Target, a DUF3572 domain-containing protein from Rhodospirillales (possibly one domain of it): MTPESAETVALKALAFIAADSDELERLLARTGLTPETLRSQAGDPALLGGVLDFLLEQDDRLLAFCQDAGLAPEETTRARSRLPGGAGEMVLP

Starting binder, a nanobody (VHH) numbered sequentially along its chain: QVQLQESGGGLVQPGGSLRLSCAASGDISGFLASGWYRQSPGKQRELVATIIFGGPTYHVYSVKGRFTISRENAKNAWYLQMNSLKPEDTGVYYCHAIDDGVRKSWGQGTQVTVSS

The predicted pose of the binder on its target:
């Protein structure tokens, strides 16, 4: 069985977030994305990296996603590192 | 504002199958999410499955391999095929949508009862 790609993991994360309108609103507010941009650019690796950053910011959100997706938390962290902005680049407040 | 209407609920024996349908009053191609939630007595409403951006699908782990969400754009409808039903699947099932303006819509709910 082929390991899931970083893009596939991130798309699952986006689906998990988009299933809850409150979480989707928080994602949009946190990222500055518009609904149109999210819809048209959901396949963009940089956008997908940002989605995983949103999950990784809070442990309870990350754990909930991993339980629902059947993934280990390290798979999510590995996926983030393979997307743009993940390898050694951190945006600190 | 789109309106949603569920159908296909009912009473079924354990191991049985049901297919839920959600009909939307307008075009669904721009929806950010179109999915299904359920609420069992004494529990909070929980996600079951969703389709995002008209393409990728997601199913919660507890229903994987048993439930399948699908969508028919031409009919402005999406469906939940439920197989191998268990008493734990009993509840009110709601279809749910988030349109391209991030506006949420709910159906009125349809009862699914899996008798033990």
């Amino acid at each position: 069985m082929t390991p899931e790609s970083a893009e596939t993991v991130a798309l699952k994360a986006l689906a998990f977030i988009a299933a809850d309108s409150d979480e989707l609103e928080r994602l949009l507010a946190r990222t500055g994305l518009t609904p149109e941009t999210l819809r048209s650019q959901a396949g963009d690796p940089a956008l997908l990296g940002g989605v995983l950053d949103f999950l990784l910011e809070q442990d309870d959100r990350l754990l909930a996603f991993c339980q629902d997706a059947g993934l280990a938390p390290e798979e999510t962290t590995r996926a983030r590192s393979r997307l743009p902005g993940g390898a050694g680049e951190m945006v600190l407040p | 504002q789109v309106q949603l209407q569920e159908s296909g609920g009912g009473l079924v024996q354990p191991g049985g199958s049901l297919r839920l349908s959600c009909a939307a009053s307008g075009d669904i191609s721009g929806f950010l999410a179109s999915g299904w939630y359920r609420q069992s007595p004494g529990k909070q409403r929980e996600l079951v499955a969703t389709i995002i951006f008209g393409g990728p699908t997601y199913h919660v782990y507890s229903v994987k391999g048993r439930f399948t969400i699908s969508r028919e754009n031409a009919k402005n409808a999406w469906y939940l095929q439920m197989n191998s039903l268990k008493p734990e699947d009993t509840g009110v099932y709601y279809c749910h949508a988030i349109d391209d303006g991030v506006r949420k819509s709910w159906g009125q709910g349809t009862q699914v009862t899996v008798s033990s």

The site is mostly helical and spans the target's Leu11 to Arg39, with Phe65, Asp68, Ala69 and a few loop residues. All structures and binding outcomes here are computed predictions, not assay measurements. Each mutant changes the binder that is the running best.

P56I replaces a CDR2 proline in the starting binder, which has no reliable pose from which to read contacts. Checked in silico, it looks like an upgrade and becomes the running best. Ile56 grazes the target's Leu11. So light a contact explains little, though removing proline may let the loop settle.

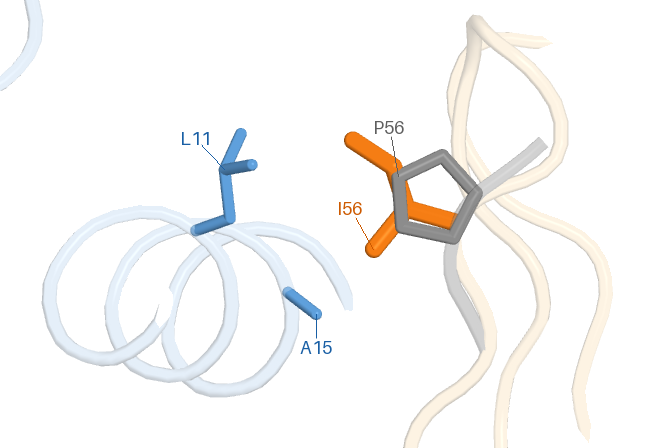
P56I beside the target's Leu11 and Ala15, with the old side chain gray, the new one orange and target residues blue. The close-ups each come from a single predicted structure, whose polar contacts are dashed; only those that persist from model to model count as bonds in the text.

F53L changes a CDR2 ring that rests against the target's Leu14, Leu38, Arg39 and Ala42. With this mutation, the complex is predicted to form less readily. The mutant cannot be placed with confidence. Leucine is hydrophobic too, but probably too small to span this patch.

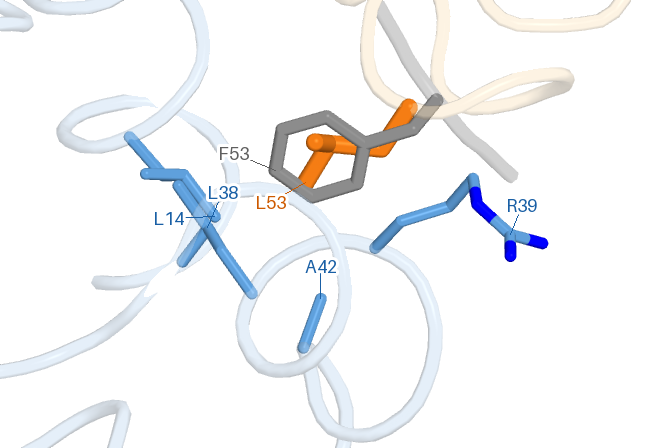
F53L with the target's Leu14, Leu38, Arg39 and Ala42.

Y58P removes a CDR2 tyrosine that lies on the target's Lys12, Ala15 and Ala69 and hydrogen-bonds to the backbone of Asp68 and Ala69. The mutant looks like a worse binder than the running best in the prediction. No reliable pose emerges. Proline gives up the aromatic surface and may distort the backbone.

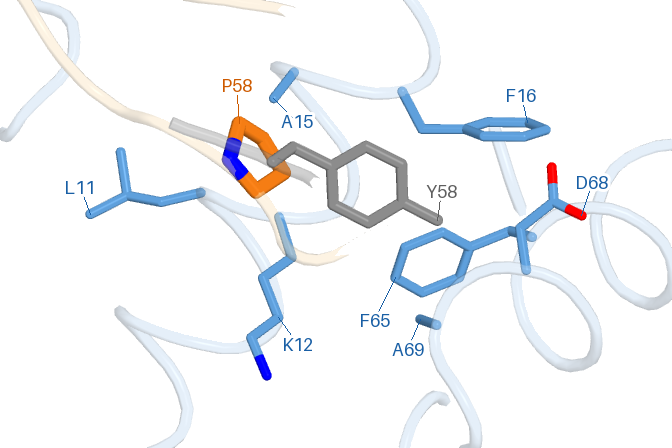
Y58P laid onto the earlier design's pose, near the target's Lys12, Ala15, Phe16, Asp68 and Ala69.

D100Y alters a CDR3 aspartate that only brushes the target's Pro35 and Arg39. Binding is expected to decrease relative to the running best. The mutant's placement is uncertain. Such faint contacts do not explain this, though a negative charge may be useful near that arginine.

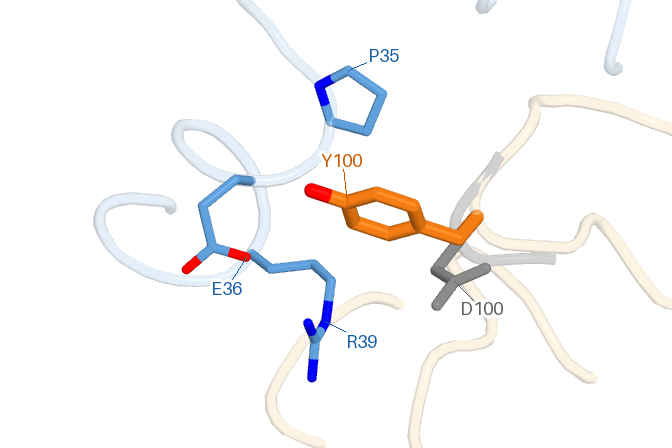
D100Y with the target's Pro35, Glu36 and Arg39.

H96L replaces a CDR3 histidine that hydrogen-bonds to the backbone of the target's Ala19. In silico, this looks like a downgrade. The complex has no dependable pose, plausibly because a leucine side chain cannot make that bond.

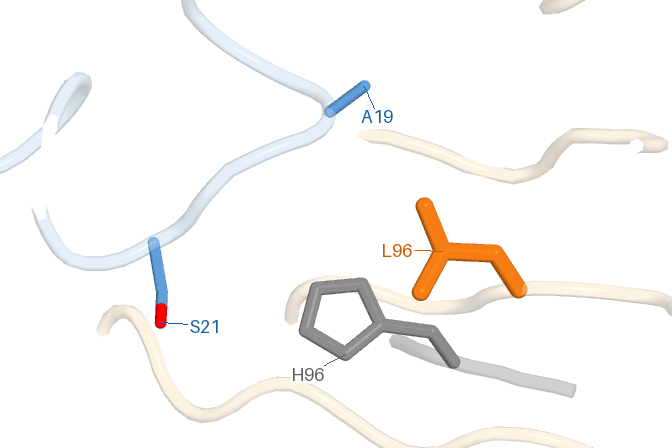
H96L with the target's Ala19 and Ser21.

I56V shortens the isoleucine that grazes the target's Leu11. The complex is predicted to form less readily. Val56 actually sits more snugly on Leu11, and the binder's Val102 gains contact with the target's Ser21. However, the binder's Tyr58 loses its hydrogen bond to the target's Asp68. The pose may shift unfavorably, but the contacts give no clear cause.

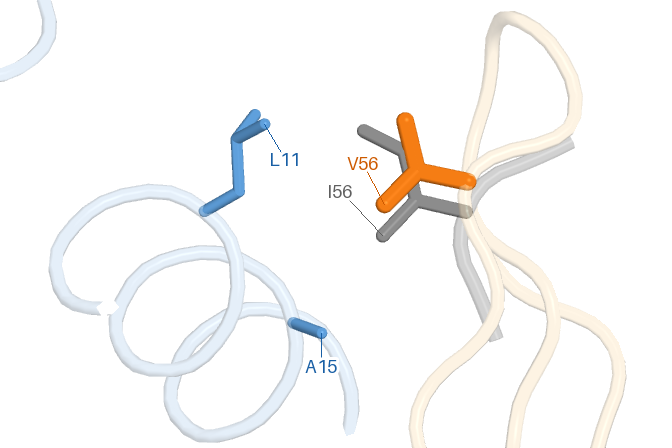
I56V with the target's Leu11 and Ala15.

G30S adds a side chain to a CDR1 glycine whose backbone hydrogen-bonds to the target's Arg39. The mutant is modelled as a better binder and becomes the running best. Ser30 only skims Arg39 here, while the binder's Ile98 and Val102 gain contact with the target's Ala19 and Ser21, respectively. Serine may restrain CDR1 and so help CDR3 seat.

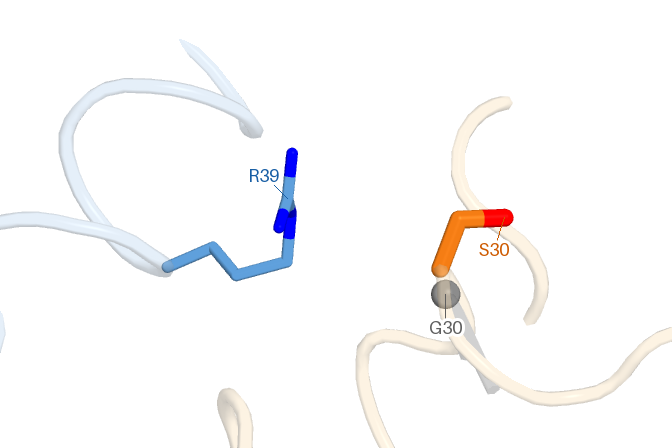
G30S with the target's Arg39.

V102H changes a CDR3 valine nestled against the target's Ser21, Leu24 and Glu25. Binding is expected to fall far below that of the running best. No trustworthy pose remains. A larger, polar ring probably fits poorly where the compact valine meets Leu24.

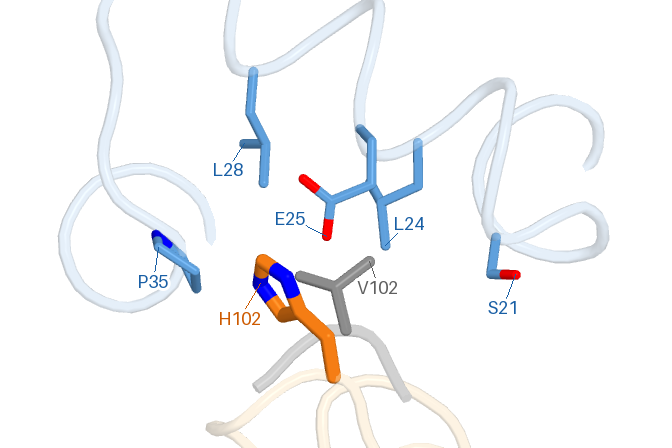
V102H with the target's Ser21, Leu24, Glu25, Leu28 and Pro35.

Y58F removes the hydroxyl from the tyrosine that lies on the target's Lys12, Ala15 and Ala69 and bonds to the backbone of Asp68 and Ala69. Checked in silico, it looks like a large upgrade and is carried forward. Phe58 sits against the target's Lys12, Phe16, Asp68 and Ala69, without those hydrogen bonds. Taken with Y58P, this suggests that the ring is what matters, and that it nests better near Phe16 with no hydroxyl to accommodate.

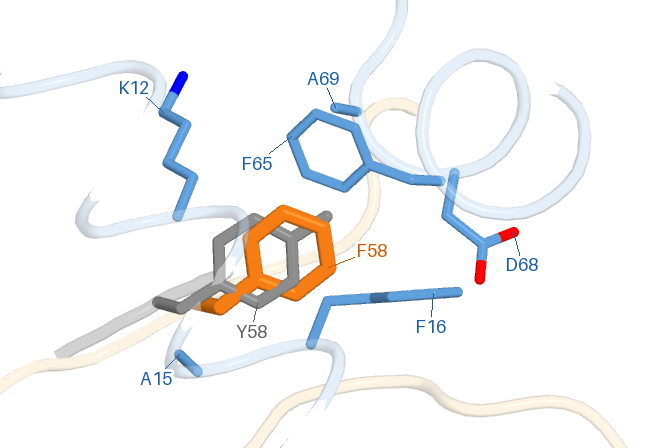
Y58F with the target's Lys12, Ala15, Phe16, Phe65, Asp68 and Ala69.

K104R keeps the positive charge of a CDR3 lysine that leans on the target's Ser21. The complex is predicted to form far less readily. Arg104 hydrogen-bonds to Ser21, but the bond from the binder's His96 to the target's Ala19 disappears. The bulky guanidinium group may push CDR3 out of position.

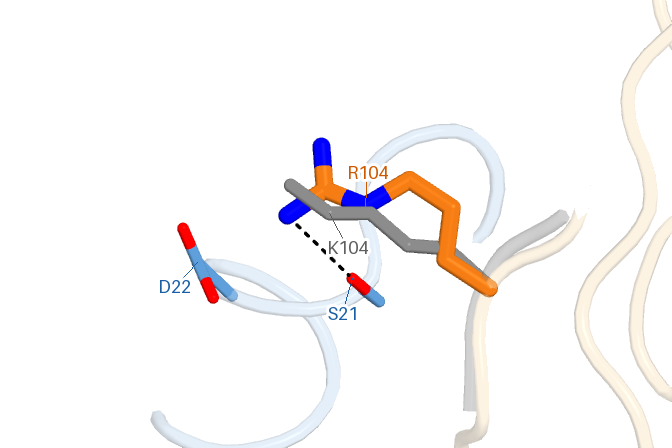
K104R with the target's Ser21 and Asp22.

I98L moves the branch point of a CDR3 side chain that covers the target's Ala19, Asp20 and Ser21. The mutant is modelled as a worse binder than the running best. Leu98 keeps only Ser21. The binder's Leu32 also leaves the target's Leu24, and the bond from His96 to Ala19 is lost. Isoleucine's shape seems to help hold its neighbors in place.

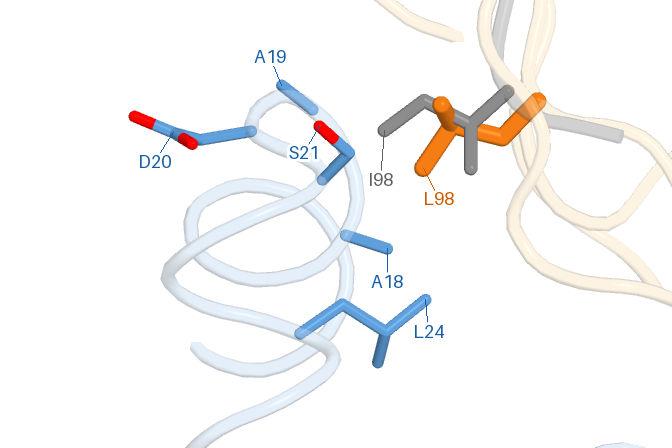
I98L with the target's Ala18, Ala19, Asp20, Ser21 and Leu24.

F53T puts a small polar residue in place of the ring on the target's Leu14, Leu38, Arg39 and Ala42. Binding is expected to decrease. Thr53 reaches only Arg39, although the binder's Leu32 and Ala33 gain contact with the target's Arg39 and Ala18, respectively. As with F53L, a smaller side chain seems unable to cover the hydrophobic patch.

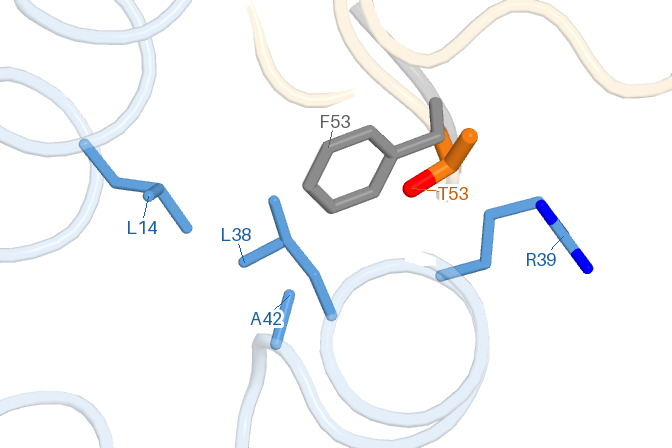
F53T with the target's Leu14, Leu38, Arg39 and Ala42.

K104L removes the charge of the lysine on the target's Ser21. In silico, it looks like a wash, so Lys104 stays. Leu104 makes only glancing contact with Ser21, and the binder's Ala33 settles on the target's Ala18. The charge appears dispensable.

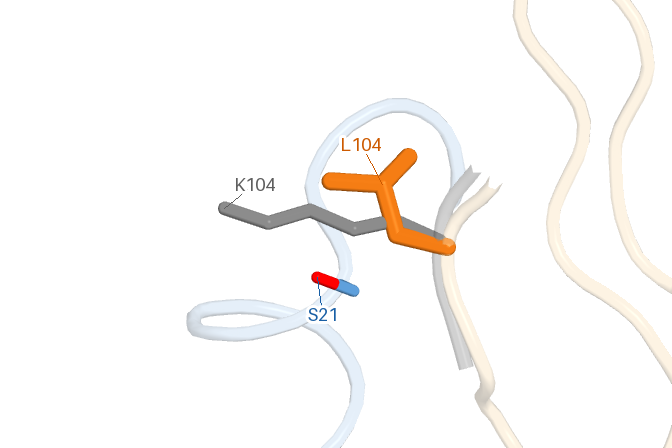
K104L with the target's Ser21.

H96V swaps the histidine bonded to the target's Ala19 backbone for a small hydrophobic residue. The complex is predicted to form far less readily. Val96 makes no lasting contact with the target, though the binder's Ala33 again meets the target's Ala18. Both replacements at position 96 lack a polar side chain, which points to the hydrogen bond as important.

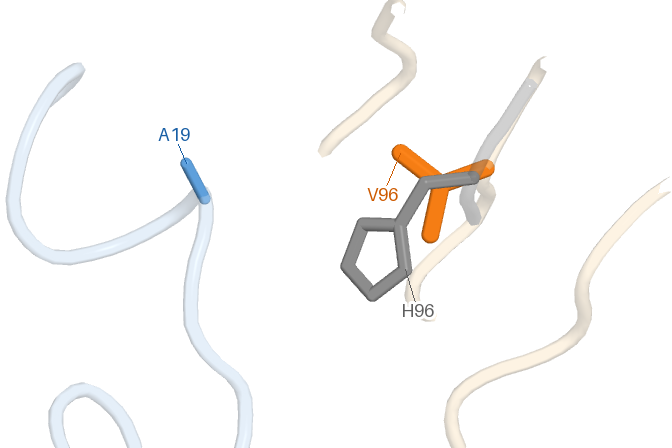
H96V with the target's Ala19.

K104T shortens the lysine on the target's Ser21 to a threonine. The mutant is modelled as neither better nor worse than the running best, which is kept. Thr104 hydrogen-bonds to Ser21, and the binder's His96 gains packing on the target's Ala19. Arginine also bonds to Ser21, so that bond seems to matter less than leaving His96 undisturbed.

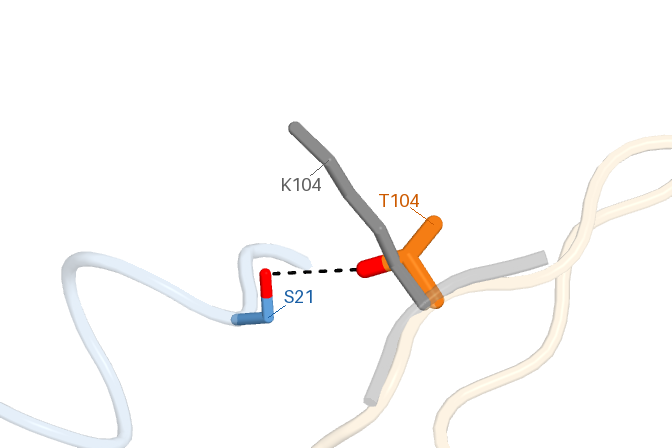
K104T with the target's Ser21.

A33V enlarges a CDR1 alanine that lightly touches the target's Ala18 and Ala19. Binding is expected to drop far below that of the running best. Val33 presses on Ala18, while the binder's Leu32 loses the target's Leu24, and the binder's His96 and Ile98 lose their hold on Ala19. The added bulk probably props the surfaces apart.

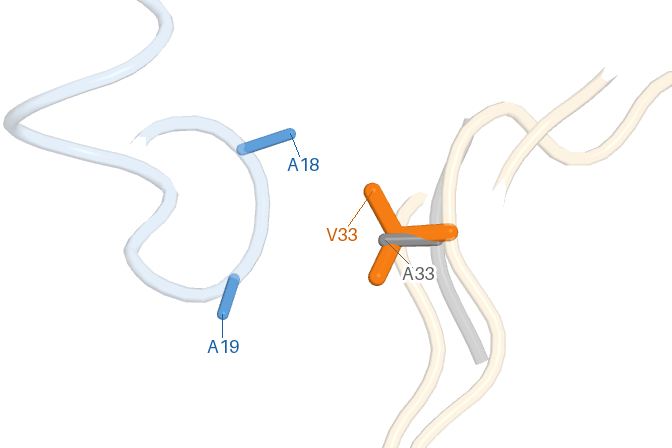
A33V with the target's Ala18 and Ala19.

The best design overall carries P56I, G30S and Y58F. It has a confident pose and is predicted to bind far better than the starting nanobody.

Final sequence: QVQLQESGGGLVQPGGSLRLSCAASGDISSFLASGWYRQSPGKQRELVATIIFGGITFHVYSVKGRFTISRENAKNAWYLQMNSLKPEDTGVYYCHAIDDGVRKSWGQGTQVTVSS

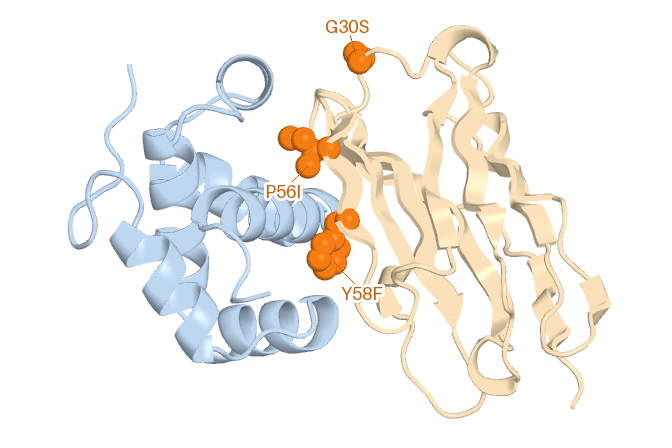
The whole final complex, with the target pale blue, the binder pale orange and side chains that differ from the start as orange spheres.

The predictions favor aromatic rings at two CDR2 positions: Phe53 over the target's Leu14, Leu38, Arg39 and Ala42, and Phe58, without a hydroxyl, beside the target's Lys12 and Phe16. Between them, isoleucine at 56 is preferred to proline or valine. In CDR3, they favor His96 bonded to the target's Ala19 backbone, Ile98 across Ala19 to Ser21, a compact Val102 near the target's Leu24, and aspartate over tyrosine at 100. In CDR1, they favor a small Ala33 and Ser30, whose backbone bonds to the target's Arg39 in the final model. Position 104 accepts lysine, leucine or threonine.

Other modelled contacts go untested. The binder's Leu32 meets the target's Leu24 and Pro35, and its Tyr37, Leu47, Thr50 and Ile52 line the target's helix from Leu14 to Ala19. Framework residues Val60 and Tyr61 engage the target's Asp68, and Lys64 forms a salt bridge with the target's Glu4 while sitting near the like-charged Lys12.

The predictions disfavor smaller side chains at 53, proline at 58, aliphatic residues at 96, leucine at 98, and added bulk such as Val33, His102 or Arg104. A new local contact is a poor trade when it comes with the loss of the binder's hold around the target's Ala19.